Engineer: How can a small protein grip a site where greasy side chains lie among arginines and lysines, and burying a charge without a partner is costly? The target is EbsC, a YbaK protein from Lactobacillaceae.

Target sequence: MSLIDLKNELSYHRLKDRYLDLPATGATVNEAAEVLHVDPDAIAKSLVLNVNQQPIVIVLSDNARLDNHRFKDEFQIRPRLLSPNAVQRETGYPVGGVNPIGLENDLPVYFDTSLKGLEWLYPAAGDEYHALKLTLDELSELSHPVRWVAVSK

Starting minibinder: NEDDGYSAEEMRADVREVRRFVMKLAKKRGLSDDEKDEIEQKFDELMKLSDEKLRENWFDFNQNLGDEYPKLSLFYGFFN

Predicted structure:
């Protein structure tokens, strides 16, 4: 039900127009960026990871990669990506459609510093045919991140 | 700590689940037979590693697939 919750949150915050129908398939990050006419850096990806059996969500720029060492320094454990079935079960979004809004199990959300300086962010919105267009402040207001982290390279 | 709450047994199970997902995705997105064979071989080689080497390599292996095979990159929160 996370897609319904996403749409309800957008509507409540008067942001319904930020749920974008992509006119062509966004089958790859580069295709999504091309269709949206944006730098791929503005694509925001949401990694779903276990920390001591607690799923968390880290949002970072597509141009960033998670740094195992920095992650371990921050969370005191090596990162473990959730399996595809676990992602859908824990977030309510299928793999490839995850964003930090309307999460099924109220998972902790963290923002990676790679998002700083980006005016617009384009997270996934439930499948490959939809994206969100949000400022960093709007994404923060809708997703309530626990804190900023520096876990990318 | 080698275990850190994520055992090698659990990791190998995750590798198998991700492998199945990746191969379905590769077919759906029209990767070539050569590309699919390469991916299968990479997973075979990964699974042949010792437990210690698997722990060292699994996360980056998974994270980097979308860079190596861009048609797999549509899964924003899983491969990249």

Analyst: Every structure and outcome here is computed rather than measured. Mutations are always in the binder, and each mutant is built on the running best, initially the starting design.

Engineer: Binder Glu10 and Asp14 both form salt bridges with target Arg80. Does E10K with D14K give the target a stronger partner?

Analyst: No, a far weaker one is predicted. Lys10 has no stable contact, while Lys14 reaches target Ser83 and the Leu81 backbone. Reversing both charges probably turns attraction to Arg80 into repulsion.

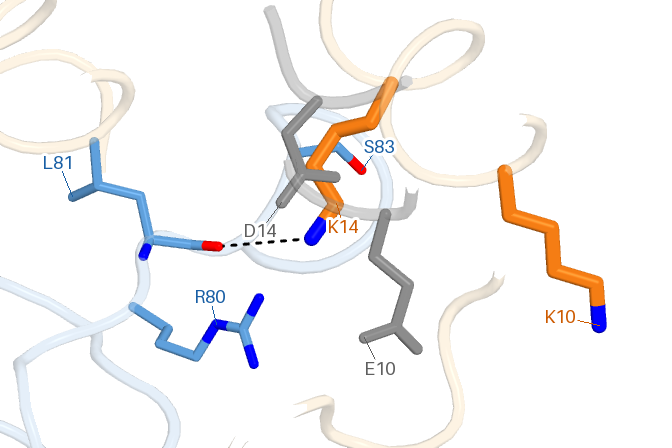
E10K and D14K (old side chains gray, new orange) with target Arg80, Leu81 and Ser83 (blue). Only one of the repeated predictions is pictured each time, with dashes for its possible hydrogen bonds; a bond that most other predictions lack is treated as absent in the text.

Engineer: Binder Asp4 pairs with target Lys72 and Arg78, Glu17 hydrogen-bonds to target Ser83 and Asn85, and Leu74 grazes target Ala27. Does the D4N, E17D, L74K variant lose affinity?

Analyst: Yes, predicted affinity is lost. Asn4 rests on target Ile77 and Lys74 on Ala27 and Thr28, but the shorter Asp17 disengages. The lost polar bonds may outweigh the new packing.

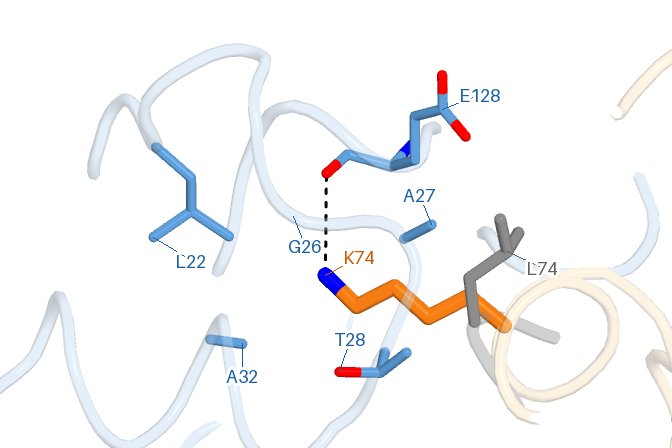
L74K with target Ala27, Thr28 and Glu128.

Engineer: Binder Val18 skims target Pro84, and Phe78 covers target Ser83, Pro84 and Val95. Is binding worse or better with V18T and F78L?

Analyst: Neither; it is modelled as about unchanged, and the mutations are not kept. In a shifted pose, Thr18 meets Pro84 and Leu78 retains Val95. New contacts elsewhere may offset lost bridges to target Arg80.

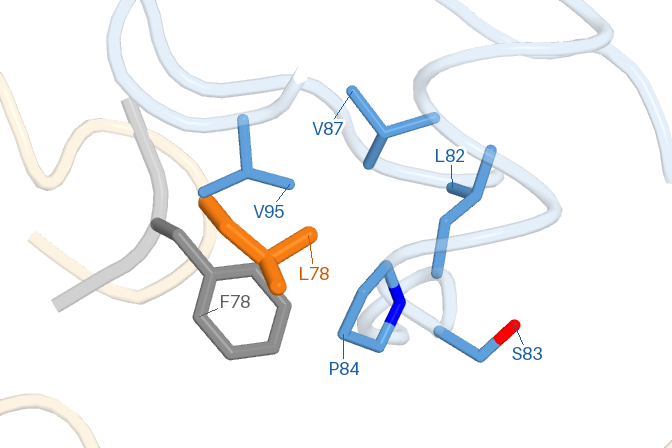
F78L with target Ser83, Pro84 and Val95.

Engineer: Binder Gln63 lies against target Arg65 and Leu66, and Asn80 hydrogen-bonds to target Lys45 and Arg65. Following Q63M, F78D and N80F, how does the binder compare?

Analyst: It is predicted to bind worse. Met63 reaches target Leu47 and Leu81, and Asp78 pairs with Lys45, but Phe80 hardly engages. Losing the Phe78 ring and Asn80's bonds plausibly costs more than is gained.

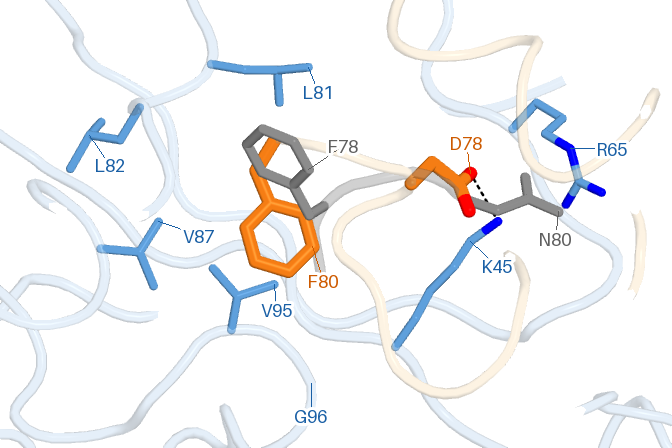
F78D and N80F with target Lys45, Arg65 and Val95.

Engineer: Binder Asp14 bridges to target Arg80, while Asn62 brushes target Leu81. Do D14N and N62D make a stronger partner?

Analyst: No, a weaker one is expected. Neither new residue makes a firm contact, and removing an acid from Arg80 is a likely cost.

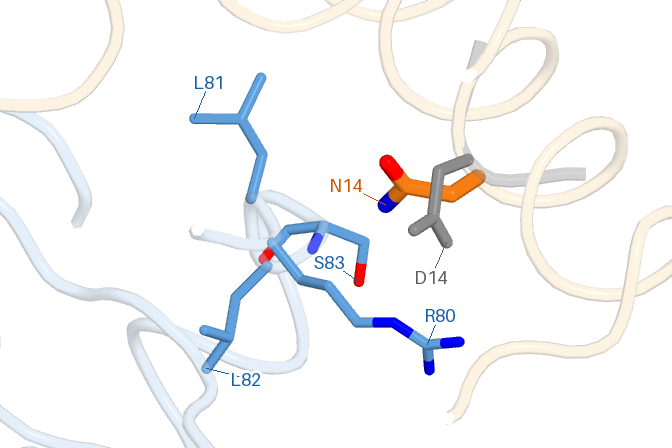
D14N with target Arg80, Leu81 and Ser83.

Engineer: Binder Glu52 and Phe79 have no lasting target contacts. Does the E52K, F79P variant lose affinity?

Analyst: No, it gains predicted affinity and becomes the running best. Neither new residue engages, and binder Tyr76 loses packing, so the contacts don't explain it. Proline might stiffen the tail loop, but its effect isn't isolated.

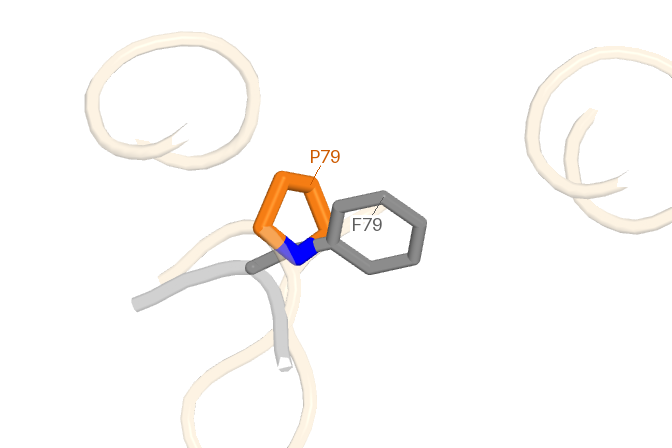
F79P, with no target residue close enough to draw.

Engineer: Binder Asn62 and Gly77 only graze the target around Leu81, while Gln63 touches target Arg65 and bonds to the Leu66 backbone. Is binding worse or better with N62V, Q63F and G77L?

Analyst: Better, by prediction, and all three join the running best. The pose shifts: Val62 meets target Leu81, Phe63 covers target Leu47, Arg65 and Leu66, and Leu77 makes a backbone hydrogen bond with target Gly96. Burying more nonpolar surface probably helps, though no single mutation can take the credit.

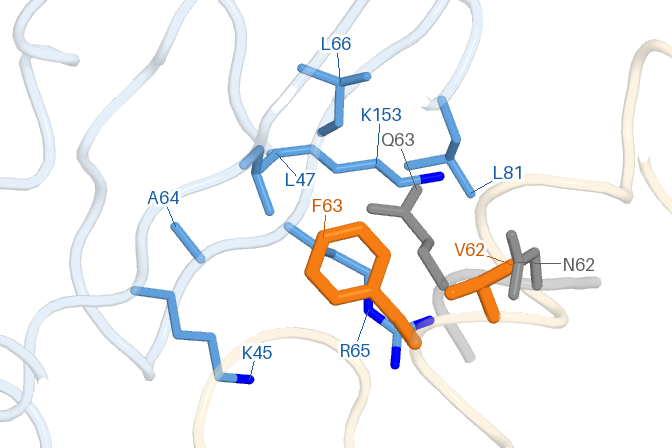
Q63F and N62V with target Leu47, Arg65, Leu66 and Leu81.

Engineer: With binder Phe63 on that patch, Leu74 now rests on target Val95. Following F63Q and L74A, how does binding compare?

Analyst: It is computed to be far worse. Gln63 regains its backbone bond but lacks target Leu47, and Ala74 moves to target Thr28. The hydrogen bond apparently cannot replace the lost hydrophobic packing.

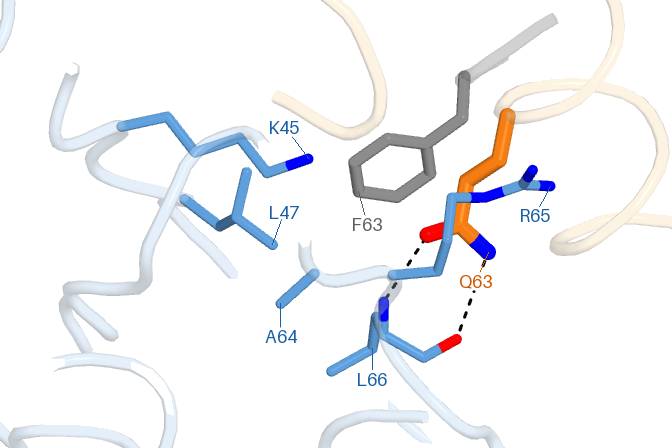
F63Q with target Leu47, Arg65 and Leu66.

Engineer: Binder Leu77 touches target Gly96 and Glu128, and Phe78 now sits on target Thr28, Val29 and Ala32. Do L77G and F78H give a stronger partner?

Analyst: No, an equivalent one is predicted, so the running best stands. Gly77 keeps the Gly96 bond, and His78 bonds backbone to backbone with target Ala27. Main-chain contacts may matter more here than bulk.

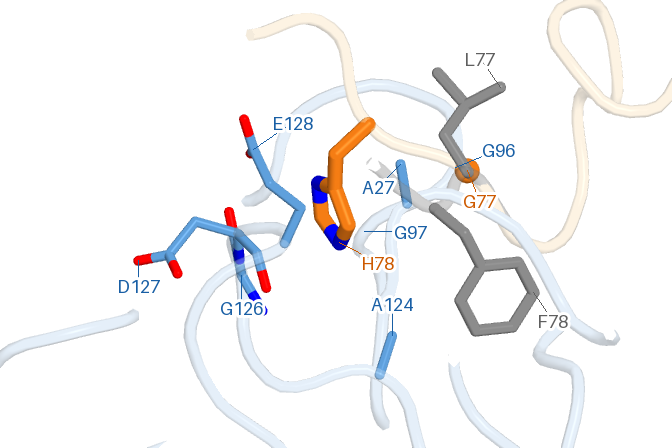
L77G and F78H with target Ala27, Gly96 and Glu128, the old binder overlaid on the new pose.

Engineer: Binder Lys28 has no steady partner, unlike Phe63 and Leu74 on their hydrophobic patches. Does the K28R, F63Q, L74A variant lose affinity?

Analyst: Yes, the predicted loss is large. Arg28 stays unengaged, Gln63 again lacks target Leu47, and Ala74 scarcely makes contact. The repeated pair is the likely cause.

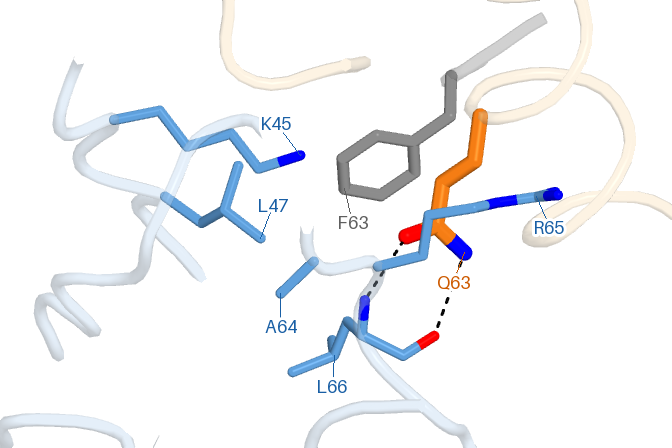
F63Q with target Leu47, Arg65 and Leu66.

Engineer: Binder Glu10 and Asp67 pair with target Arg80 and Arg65 respectively, and Glu56 skims target Asn68. Is binding worse or better with E10M, E56M and D67F?

Analyst: Much worse, as modelled. The methionines contribute little contact, and Phe67 leans on Arg65 without balancing its charge. These arginines seem to need acidic partners.

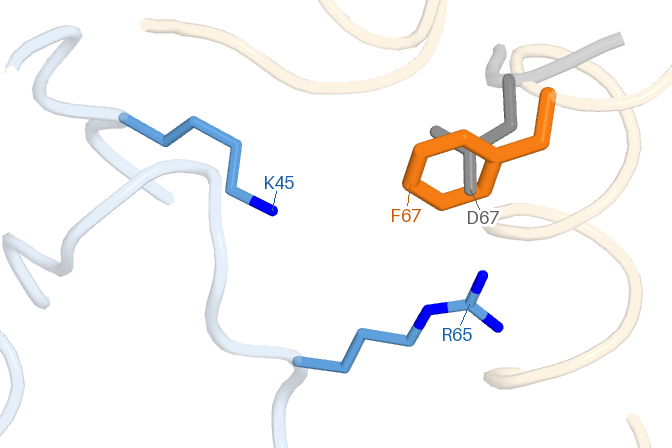
D67F with target Lys45 and Arg65.

Engineer: Binder Phe21 covers target Pro84 and Val95, Arg55 contacts target Asn68 and Arg78, and Pro79 now nestles against target Leu22, Ala24, Glu128 and Tyr129. Following F21S, R55L and P79I, how does the binder fare?

Analyst: It is expected to bind far worse. Ser21 keeps only Pro84, Leu55 grazes Asn68, and Ile79 relocates to target Leu47. Losing the ring and displacing the tail may both hurt.

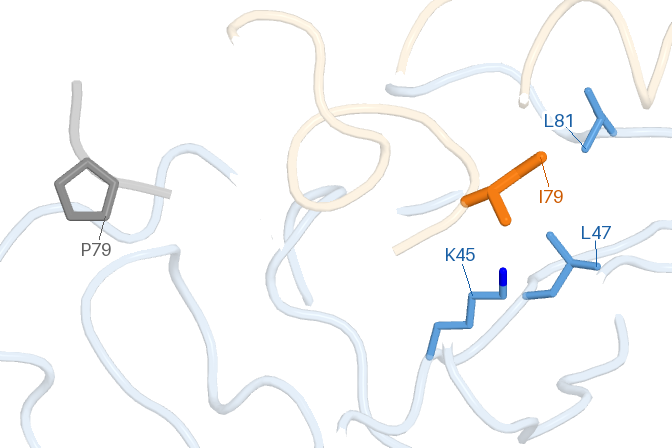
P79I with target Lys45, Leu47 and Leu81, the old binder overlaid on the new pose.

Engineer: Take binder Leu74, on target Val95, and Phe78, around target Val29. Do L74A and F78H make a stronger partner?

Analyst: No, a much weaker one is predicted. Ala74 slides to target Ala27, Thr28 and Val29, and His78 to target Lys45. Since F78H is tolerated alongside L77G, suspicion falls on shrinking Leu74.

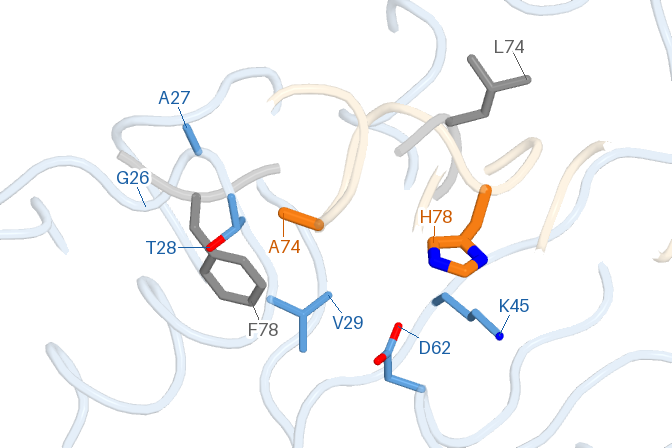
L74A and F78H with target Thr28, Val29 and Lys45, the old binder overlaid on the new pose.

Engineer: Binder Asp67 bridges to target Arg65, and Phe75 lies against target Lys45, Leu47 and Leu81. Does the D67E, F75L variant lose affinity?

Analyst: Yes, computed affinity falls sharply. Glu67 keeps the bridge, but Leu75 leaves the patch and just brushes target Gly96. The patch may need a broad aromatic ring.

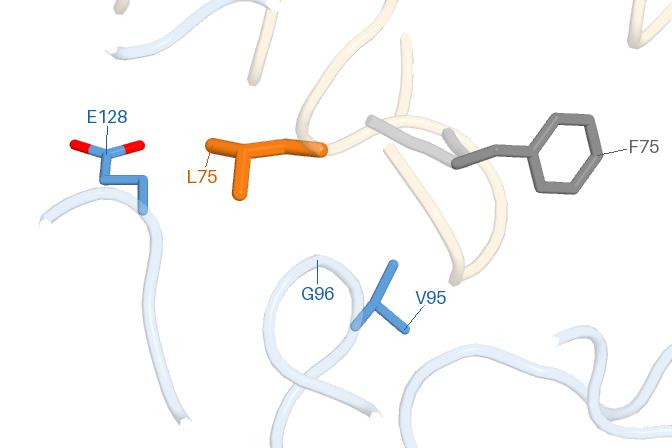
F75L with target Val95, Gly96 and Glu128, the old binder overlaid on the new pose.

Engineer: Binder Asp4 holds target Lys72 and Arg78, Phe63 reaches target Leu47, and Pro79 sits by target Tyr129. Is binding worse or better with D4E, F63Q and P79K?

Analyst: Far worse, in the prediction. Glu4 loses the bridges despite keeping its charge, Gln63 misses Leu47, and Lys79 finds no stable partner. Any of these losses could contribute.

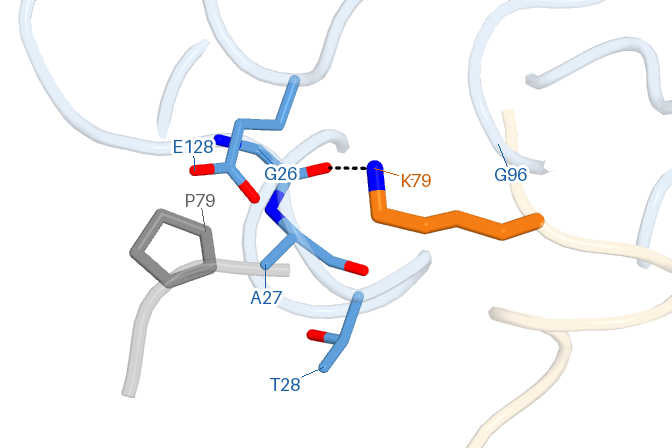
P79K with target Ala27, Gly96 and Glu128, the old binder overlaid on the new pose.

Engineer: Binder Asp67 pairs with target Arg65, and Leu77 bonds to target Gly96. Following D67E and L77Y, how does binding compare?

Analyst: It is modelled as worse. The salt bridge survives, but Tyr77 abandons Gly96 for target Val29 and Asp62. Tyrosine may be too bulky where leucine or glycine fits, although D67E could share the blame.

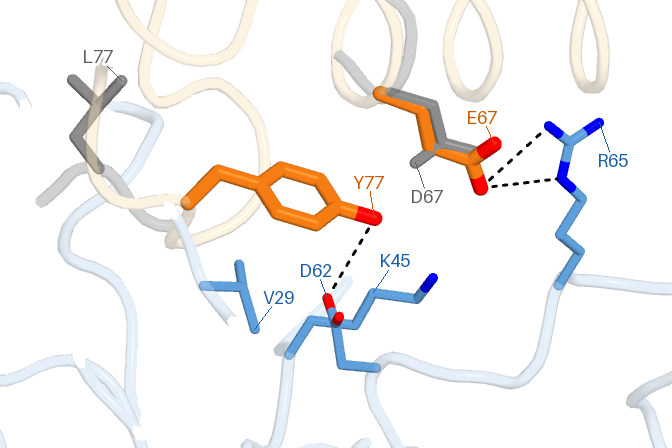
L77Y and D67E with target Val29, Asp62 and Arg65, the old binder overlaid on the new pose.

Engineer: Binder Phe21 covers target Pro84 and Val95, Glu56 grazes target Asn68, and Pro70 touches target Thr28. Do F21L, E56A and P70N give a stronger partner?

Analyst: No, a far weaker one is predicted. The binder cannot be placed reliably, so there are no new contacts to explain why.

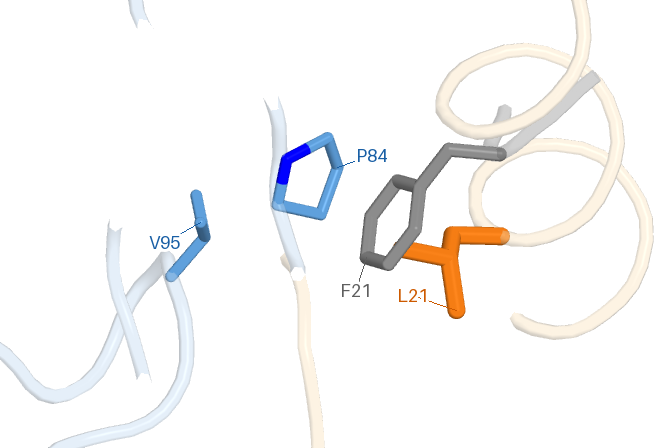
F21L with target Pro84 and Val95.

Engineer: Binder Glu17 now only skims the target around Pro84, Asp67 holds target Arg65, and Phe75 lies on target Leu47 and Leu81. Does the E17R, D67N, F75N variant lose affinity?

Analyst: Yes, a large loss is expected, with no trustworthy pose. Removing both a salt bridge and aromatic packing is a plausible cause.

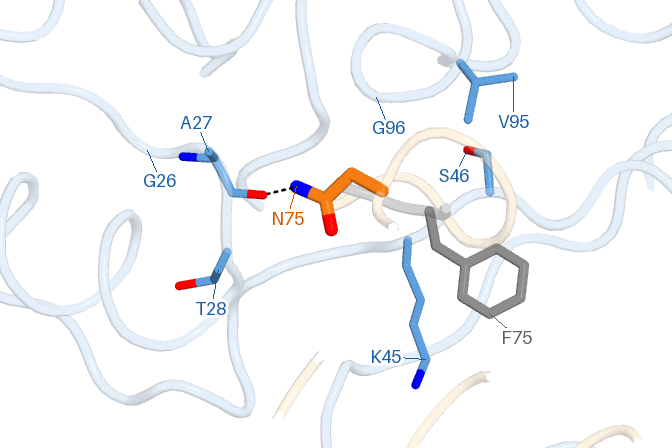
F75N with target Lys45, Val95 and Gly96.

Engineer: Binder Phe75 occupies that same patch, and Phe78 the surface around target Val29. Is binding worse or better with F75H and F78K?

Analyst: Much worse, as computed. His75 barely reaches Val29, while Lys78 lies against Val29 and target Lys45. Histidine is probably too polar to replace Phe75, and like charges may add a penalty.

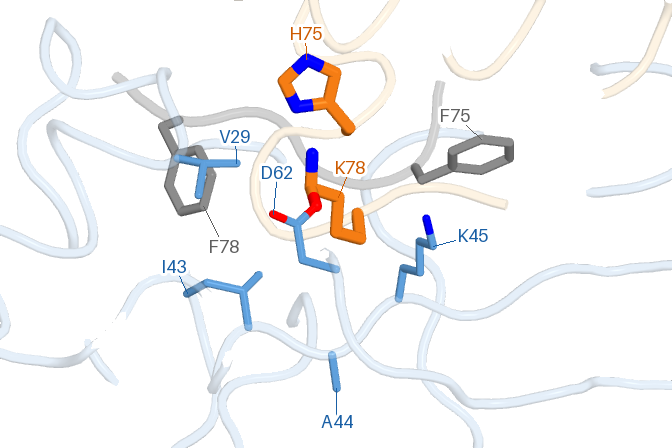
F75H and F78K with target Val29 and Lys45, the old binder overlaid on the new pose.

Engineer: Which design is best overall?

Analyst: The one carrying E52K, N62V, Q63F, G77L and F79P. It is predicted to bind better than the start, with a confidently modelled interface.

Its sequence: NEDDGYSAEEMRADVREVRRFVMKLAKKRGLSDDEKDEIEQKFDELMKLSDKKLRENWFDFVFNLGDEYPKLSLFYLFPN

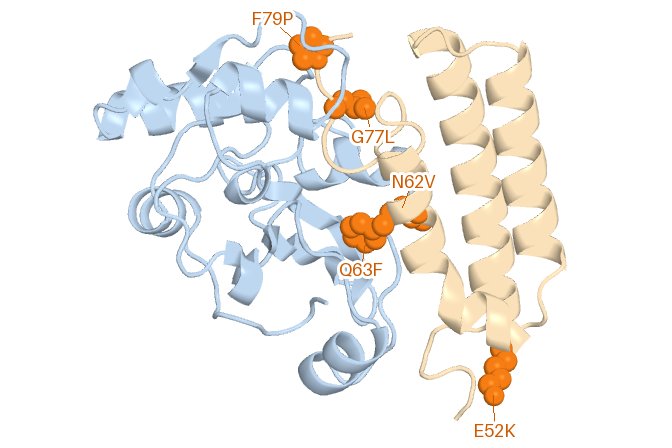
The final complex, with the target pale blue, the binder pale orange and the mutated side chains as orange spheres.

Engineer: What does this target want from a binder?

Analyst: The predictions favor a hydrophobic center ringed by acids, though grouped mutations leave individual roles inferred. Binder Phe59, Val62, Phe63 and Phe75 cover the target's Leu47, Leu49, Leu66 and Leu81, while binder Phe21 and Leu74 supply bulk around target Val95. At the rim, binder Asp4 pairs with target Lys72 and Arg78, Glu10 and Asp14 with target Arg80, and Asp60 and Asp67 with target Arg65.

In the binder's tail, they favor keeping Pro79, Tyr76 against target Ile43 and Ala124, and a residue at 77 that preserves the backbone bond to target Gly96. Position 78 tolerates leucine or histidine in some combinations. They argue against neutralizing or reversing the rim acids, shrinking Phe21 or Leu74, and putting smaller or more polar side chains in place of Phe63 or Phe75.